# Designing a nanobody against a MarR family regulator

The target is a MarR family transcriptional regulator from Actinomycetes. Its binding site spanned several helices and neighbouring loops, mixing nonpolar surface with charged side chains.

Target sequence: MSEGEPAYDGDGGGAGGGDGTGVVDRILTDWRRERPDLDVSALAIVGRLSFVAENIVGPAGVRAVERHGIGRGDFDVLATLRRVGTPYTLSPSVLSAELMMSRAGMTKRLDRLEQGGLVERSLDAEDRRSFRVALTDRGRQVVDAALTDLTADLSALVSELTADERDGLDRALGALLRAATRPNHPGGG

Starting binder, a 122-residue nanobody: DVQLVESGGGSVQAGGSLRLSCAASGRTALLDAMAWFRQAPGKEREFVVAIDLSDGSASYADSVKGRFTISVDNAKDTVYLQMNSLKPEDTAVYYCAAQISIPILSYFEVYWGLGTQVTVSS

Here is the predicted structure of the unmutated complex.
């Protein structure tokens, strides 16, 4: 007595639909059951947006930076220096203001970056009690490599979309940004 | 397109208290942090405190810990700085700051108020 039960009948028995959309759909199915009085159709769109941002895009950004042996906060300092252009130099007080970080916190971060050879500090020629912080050549190479990897990883993700999907998503995100930032909506902030 | 207006500055004796306010207007929905900085005569502008508007967590400069408290209203467009046990060394112009960031791009944009004077006499 043998039934020809195949173990590979995979017509949707996979975890959550296999690509992350199943998690959102399952949660919405539960809420439609438990709160049928609510129109949860908007939650499908917002839920997918939130899931992609938090679970795919965000982690990809962290991994792209960490591949180069630096943390995200370290990358933020290096990127800030890189972005200002040659000679890639700012004062610690300007860096603290730009990144909204205490001077003590910035000093600790700069100590680590200098120990790693990524920045160097020197006394300001016009004010010997002030320091200037500059990218080293190695620091510039590290931040440029991290930016290249980040850009490549995000481009690969976007390349999974068709041209119409890309254009539609861009227009929809633009519309949401405009709606959220309209100055004529009190408390809409 | 974010405007910040500070108020509540003034003169007080050492040991006294003041409460500063900073009202944000304009495109405030995108703000993710607000902060206070201060600048004494002849010194660089220094960090005092920042608050993350998403979760309410705050970080303080060591020189003000335990004496200063930041809070934010329910609409998250006004922040307050309660300053207790004031010392003459706290005398400065206090500036409100607000930040918009795009963390994935490592982009940070900071808006500044015009400042409010705090004077602590001994």
């Amino acid at each position: 007595m043998s039934e020809g039960e195949p173990a590979y009948d995979g017509d949707g028995g996979g975890a959550g639909g296999g690509d992350g959309t199943g998690v959102v759909d399952r949660i919405l199915t539960d809420w439609r059951r438990e709160r049928p009085d609510l129109d949860v159709s908007a939650l499908a769109i917002v839920g997918r947006l939130s899931f992609v941002a938090e679970n795919i895009v965000g982690p990809a950004g962290v991994r792209a930076v960490e591949r180069h042996g630096i943390g995200r906060g370290d990358f933020d300092v290096l990127a800030t220096l890189r972005r200002v252009g040659t000679p890639y130099t700012l004062s610690p007080s300007v860096l603290s203001a730009e990144l909204m970080m205490s001077r003590a916190g910035m000093t600790k971060r700069l100590d680590r970056l200098e120990q790693g050879g990524l920045v160097e500090r020197s006394l300001d020629a016009e004010d010997r009690r002030s320091f200037r912080v500059a990218l080293t050549d190695r620091g510039r190479q590290v931040v440029d490599a991290a930016l290249t990897d980040l850009t490549a990883d995000l481009s690969a993700l976007v390349s999974e979309l068709t041209a119409d999907e890309r254009d539609g998503l861009d227009r929809a995100l633009g519309a949401l940004l405009r709606a959220a930032t309209r100055p004529n909506h009190p408390g809409g902030g | 397109d974010v405007q910040l207006v500070e108020s509540g500055g003034g003169s007080v004796q050492a040991g006294g208290s003041l409460r500063l306010s900073c009202a944000a207007s304009g495109r405030t929905a995108l703000l993710d942090a607000m902060a206070w900085f201060r600048q004494a005569p002849g010194k660089e502008r220094e960090f005092v405190v920042a608050i993350d508007l998403s979760d309410g967590s705050a970080s303080y400069a060591d020189s003000v810990k335990g004496r200063f408290t930041i809070s934010v209203d329910n609409a998250k467009d006004t922040v307050y700085l309660q300053m207790n046990s004031l010392k003459p060394e706290d005398t400065a112009v206090y500036y409100c700051a607000a930040q918009i960031s795009i963390p994935i791009l490592s982009y940070f944009e900071v808006y500044w108020g015009l400042g409010t004077q705090v004077t602590v006499s001994s």

Every structure and binding effect described here came from computation rather than experiment. Residues are numbered sequentially along each chain, without an antibody numbering scheme.

In the starting model, the binder's CDR3 loop lay against target residues including Arg72, Asp76 and Arg83. Its CDR1 reached target Thr181 and Met100, while its framework covered part of the target stretch from Ser93 to Ser102.

## 1. A29I/A35V/Q99M/F108N

With A29I/A35V/Q99M/F108N, the binder was predicted to hold the target far more loosely than the starting design. Binder Ala35 and Gln99 had rested on target Met100, and binder Phe108 on target Asp76 and Leu99. No reliable pose emerged, so the responsible change was unclear.

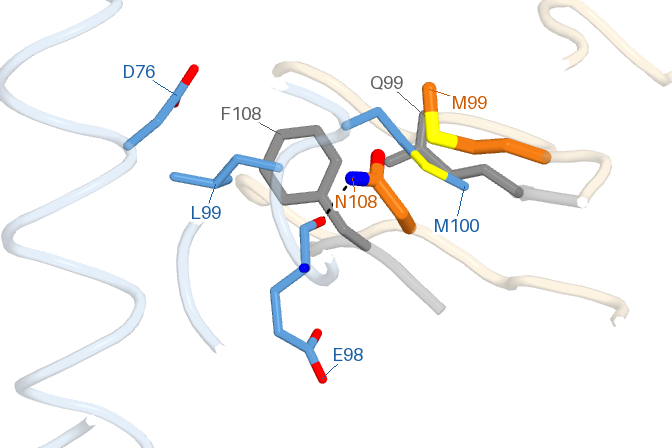
F108N and Q99M near target Asp76, Glu98, Leu99 and Met100, with old side chains gray, new ones orange and target residues blue. Only one of the repeated predictions is pictured each time, with dashes for its possible hydrogen bonds; the description keeps to bonds found in a majority of the models.

## 2. P103K/Y107F

The P103K/Y107F variant was expected to leave the binder better able to bind, and became the best design so far. In CDR3, Lys103 kept proline's backbone hydrogen bond to target Arg72. Binder Phe107 grazed target Arg83, whereas tyrosine had made no lasting contact. These small differences did not explain the gain.

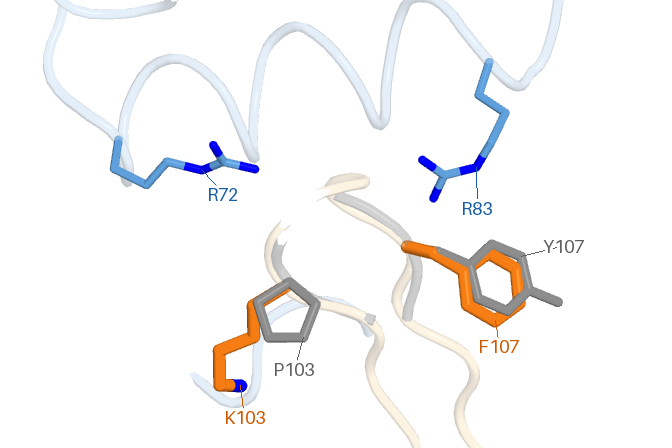
P103K and Y107F with target Arg72 and Arg83.

## 3. R27L/K103P/I104F/S106D

The modelled effect of R27L/K103P/I104F/S106D was to weaken binding greatly, and the complex could not be placed with confidence. Binder Ile104 had packed against target Val57, and binder Ser106 had hydrogen-bonded to target Arg72 and Asp76. Phenylalanine may have been too bulky, or the new aspartate repelled by target Asp76.

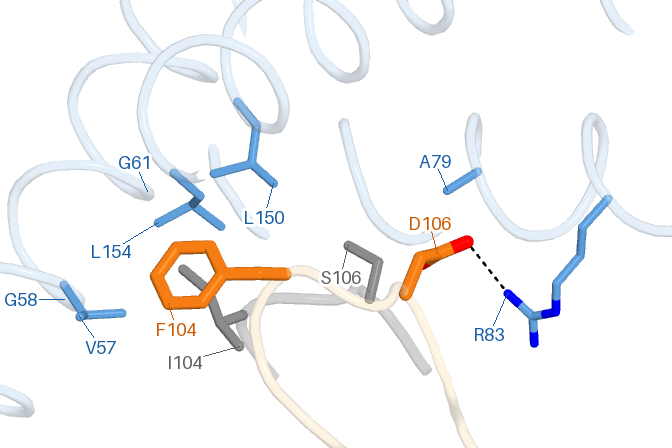
I104F and S106D amid target Val57, Gly61, Ala79, Arg83, Leu150 and Leu154.

## 4. Q99F/L105M/S106I/F108K

Carrying Q99F/L105M/S106I/F108K, the binder was computed to bind much more loosely, with no dependable pose. These CDR3 changes removed side chains that had hydrogen-bonded to the target: Gln99 to the backbone of target Glu98, and Ser106 to target Arg72 and Asp76. Neither phenylalanine nor isoleucine can supply such bonds, which may have contributed.

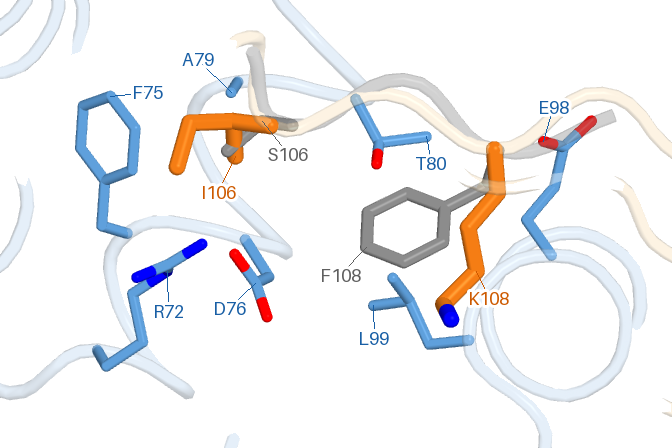
S106I and F108K near target Arg72, Phe75, Asp76, Glu98 and Leu99.

## 5. G26N/S106V

G26N/S106V was predicted to leave the binder less able to bind. Binder Val106 packed on target Phe75 and Ala79 and kept the backbone bond to target Arg83, but lacked serine's hydrogen bonds to target Arg72 and Asp76. Nonpolar packing seemed a poor substitute for the hydroxyl. However, binder Asn26 made no stable contact and its neighbours Arg27 and Leu30 stopped packing on target Thr181, so either change could have mattered.

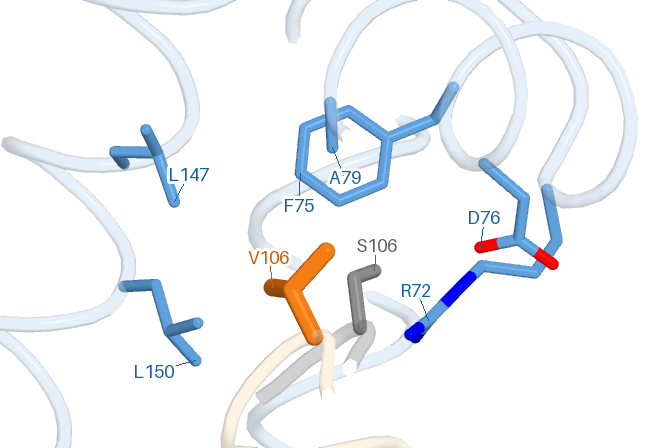
S106V among target Arg72, Phe75, Asp76 and Ala79.

## 6. G26S/T28I

G26S/T28I left computed binding about as it was, and was not kept. Both CDR1 positions had only brushed target Asn184; serine still did, while isoleucine found no steady partner. Binder Leu30 gained packing on target Ala180 as binder Arg27 lost it on target Thr181, perhaps an even exchange.

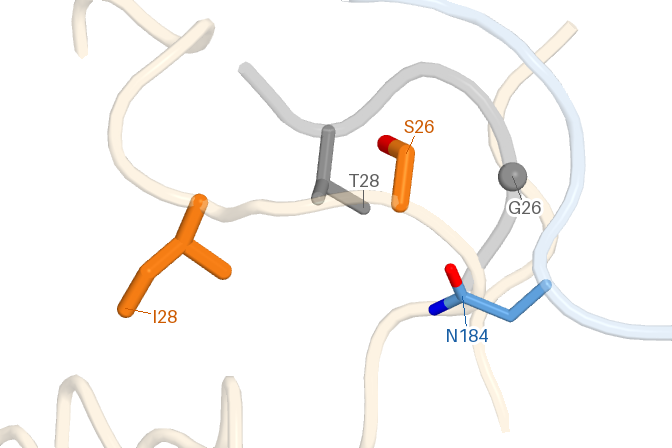
G26S and T28I near target Asn184, with the old binder laid onto the new pose.

## 7. R27L/A29P

With R27L/A29P, the binder was predicted to bind more tightly, making this the best design so far. In CDR1, Leu27 gave up arginine's hydrogen bond to the backbone of target Thr181 but still packed on that residue. Binder Pro29 settled against target Thr181 and Gly188, where alanine had merely skimmed target Ala180. Binder Ile104 also gained packing on target Leu154. Proline restricts the backbone and may have steadied the loop, though the two changes were not separated.

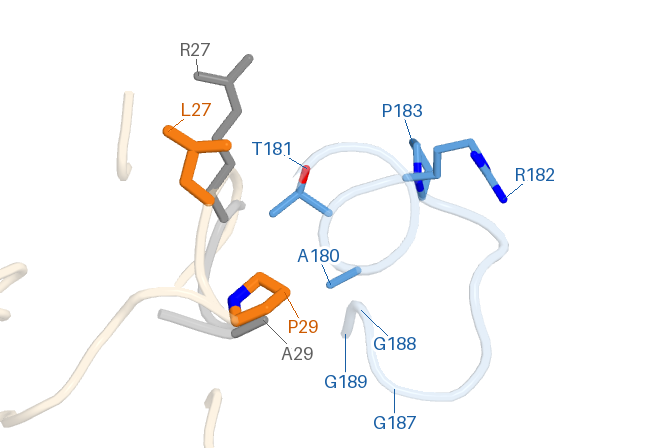
A29P and R27L beside target Ala180, Thr181, Pro183 and Gly188.

## 8. K103R/L105V/F108L/V110Y

The K103R/L105V/F108L/V110Y variant was expected to be far less able to bind, and yielded no trustworthy pose. Binder Phe108 had covered target Asp76 and Leu99, and binder Val110 had lain on target Glu98 and Met100. Shrinking one side chain while enlarging the other may have spoiled the fit of CDR3.

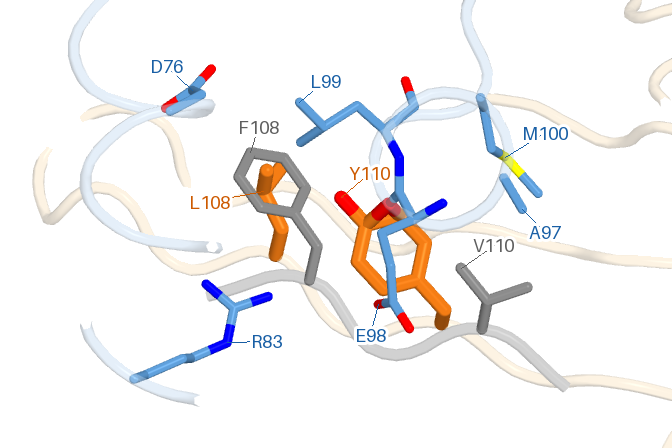
V110Y and F108L near target Asp76, Glu98, Leu99 and Met100.

## 9. D55T/Q99K/F107N/F108H

D55T/Q99K/F107N/F108H strengthened predicted binding and became the best design so far. Binder Asn107 hydrogen-bonded to and packed on target Arg83, where phenylalanine had no sustained contact. Binder His108 traded phenylalanine's packing on target Asp76 and Leu99 for packing on target Glu98 and hydrogen bonds to its side chain and backbone.

Binder Lys99 stayed on target Met100 but lost glutamine's bond to the backbone of target Glu98, and Thr55 in CDR2 remained out of steady contact. Target Arg72 bonded to binder Ser106 in place of the Ile104 backbone. Matching polar groups to charged target residues plausibly helped, although no single change could be credited.

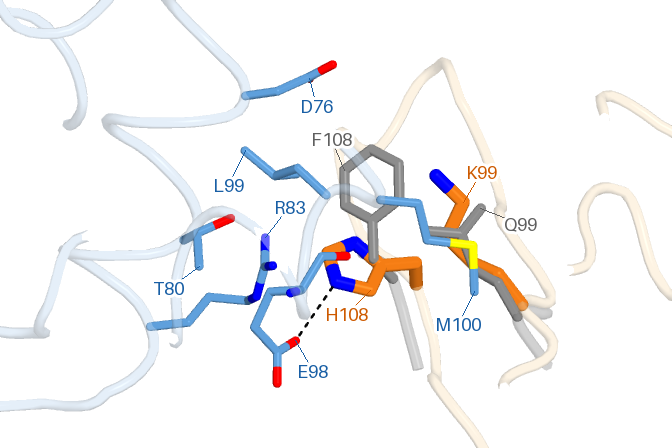
F108H and Q99K near target Asp76, Arg83, Glu98, Leu99 and Met100.

## 10. K99R/I104L

With K99R/I104L, the binder was modelled to bind much like the best design so far, which was retained. Binder Arg99 packed on target Met100 as lysine had. Binder Leu104 kept target Val57 and Leu150 but lost isoleucine's contacts with target Gly61 and Leu154. Both changes preserved side-chain character, which probably explained the tolerance.

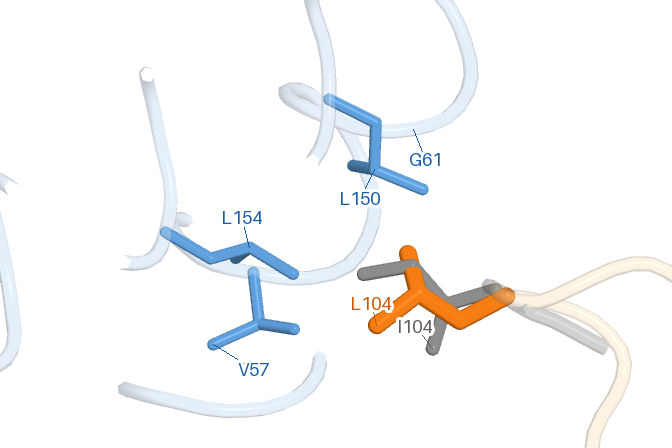
I104L among target Val57, Gly61, Leu150 and Leu154.

## 11. A35L/A98D/L105P/S106K

A35L/A98D/L105P/S106K was predicted to leave the binder much less able to bind, and its position on the target was uncertain. Binder Ala35 and Ala98 had sat by target Met100, where extra bulk or charge might fit poorly. Proline could also have distorted CDR3, and lysine replaced the small, hydrogen-bonding Ser106 with a long side chain near target arginines.

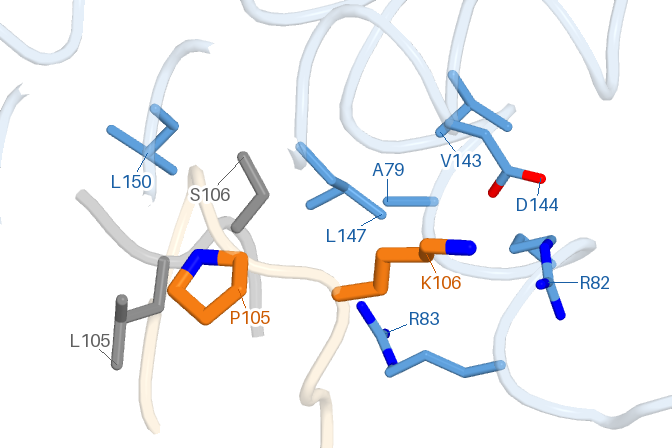
S106K and L105P near target Ala79, Arg82, Arg83 and Leu150, with the variant laid onto the earlier design's pose.

## 12. L27V/A98P/I104L/N107D

The computed effect of L27V/A98P/I104L/N107D was to weaken binding sharply, leaving no credible pose. Since I104L had been tolerated in variant 10, suspicion fell more on the other changes. Proline at binder position 98 may have disturbed the base of CDR3. Aspartate in place of Asn107 could in principle have paired with target Arg83, but its effect could not be read here.

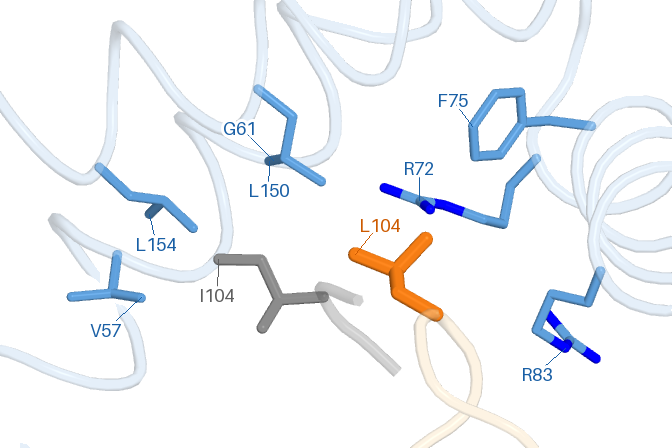
I104L near target Val57, Gly61, Leu150 and Leu154, with the variant laid onto the earlier design's pose.

## 13. A97D/K99R

Carrying A97D/K99R, the binder was expected to bind more loosely. Binder Arg99 still packed on target Met100, while binder Asp97 only brushed target Ala97 and Met100. Target Arg72 switched its hydrogen bond from binder Ser106 to the Ile104 backbone. K99R had been tolerated in variant 10, so the likelier cause was the new carboxylate beside a nonpolar surface.

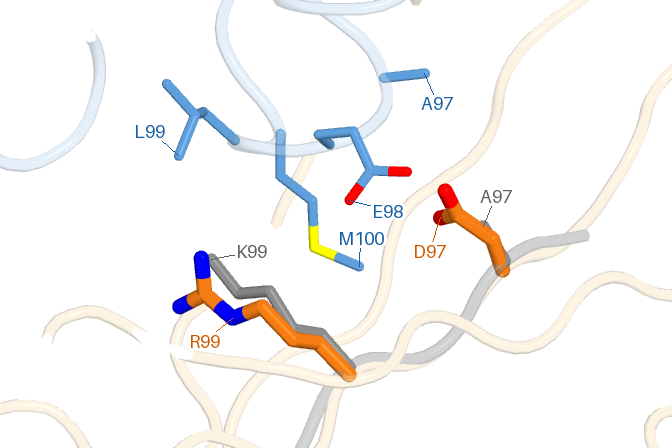
K99R and A97D beside target Ala97, Glu98, Leu99 and Met100.

## 14. L27T/A97F

The L27T/A97F variant was predicted to be far less able to bind. Binder Thr27 kept leucine's packing on target Thr181, and binder Phe97 pressed against target Ala97 and Met100, adding contact that alanine had lacked. Yet framework Glu44 and Phe47 lost packing on target Ser93 and Met100 respectively, and binder Ile104 left target Gly61. The ring may have pushed the surfaces out of register, showing how a local gain can accompany wider losses.

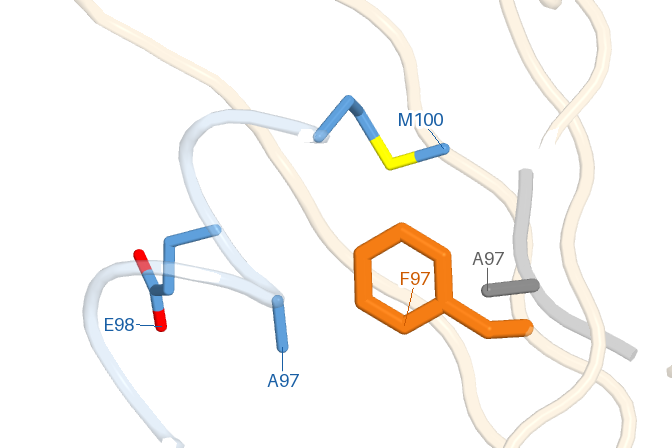
A97F with target Ala97, Glu98 and Met100.

## 15. P29T/A35V/S106D/V110S

P29T/A35V/S106D/V110S greatly weakened modelled binding, and no convincing pose was found. Binder Pro29, Ala35 and Val110 had packed on target Gly188, Met100 and Glu98 respectively. Aspartate at binder position 106 could not donate a hydrogen bond to target Asp76 as serine could, and might have repelled it, though the cause remained unresolved.

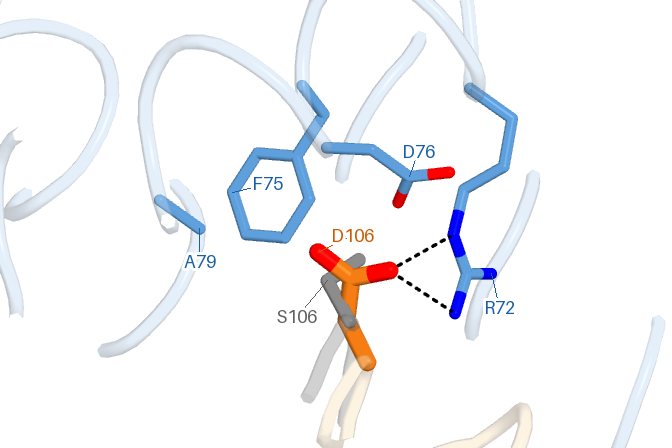
S106D near target Arg72, Phe75, Asp76 and Ala79.

## The final design

Variant 9 was the best overall, with a confidently modelled interface and predicted binding far stronger than at the start. It accumulated the changes from variants 2, 7 and 9, amounting to R27L/A29P/D55T/Q99K/P103K/Y107N/F108H.

Final sequence: DVQLVESGGGSVQAGGSLRLSCAASGLTPLLDAMAWFRQAPGKEREFVVAIDLSTGSASYADSVKGRFTISVDNAKDTVYLQMNSLKPEDTAVYYCAAKISIKILSNHEVYWGLGTQVTVSS

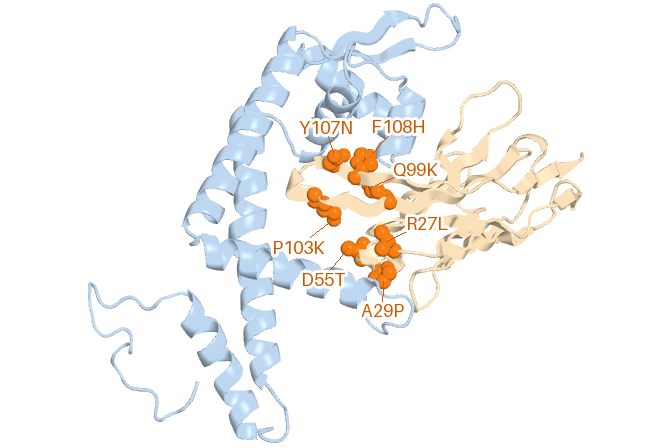
The final complex, with the target pale blue, the binder pale orange and side chains that differ from the start as orange spheres.

## What this target wants from a binder

The predictions favored a CDR3 with an aliphatic side chain beside polar ones. Binder position 104 suited isoleucine or leucine, against target Val57 and Leu150. Position 106 suited a small hydroxyl bridging target Arg72 and Asp76. Asparagine at binder position 107 and histidine at 108 offered hydrogen bonds to target Arg83 and Glu98.

Around target Met100, the models favored binder Ala35, Phe47 and a long lysine or arginine at 99. Framework Phe37 and Trp112 covered target Ala97, and framework Glu44 bonded to target Ser93. In CDR1, nonpolar Leu27, Pro29 and Leu30 suited target Thr181 and Gly188.

The predictions argued against replacing binder Ser106, putting charge or bulk at binder position 97, and introducing proline at binder positions 98 or 105. Because changes always came in groups, these preferences remained inferences about individual positions.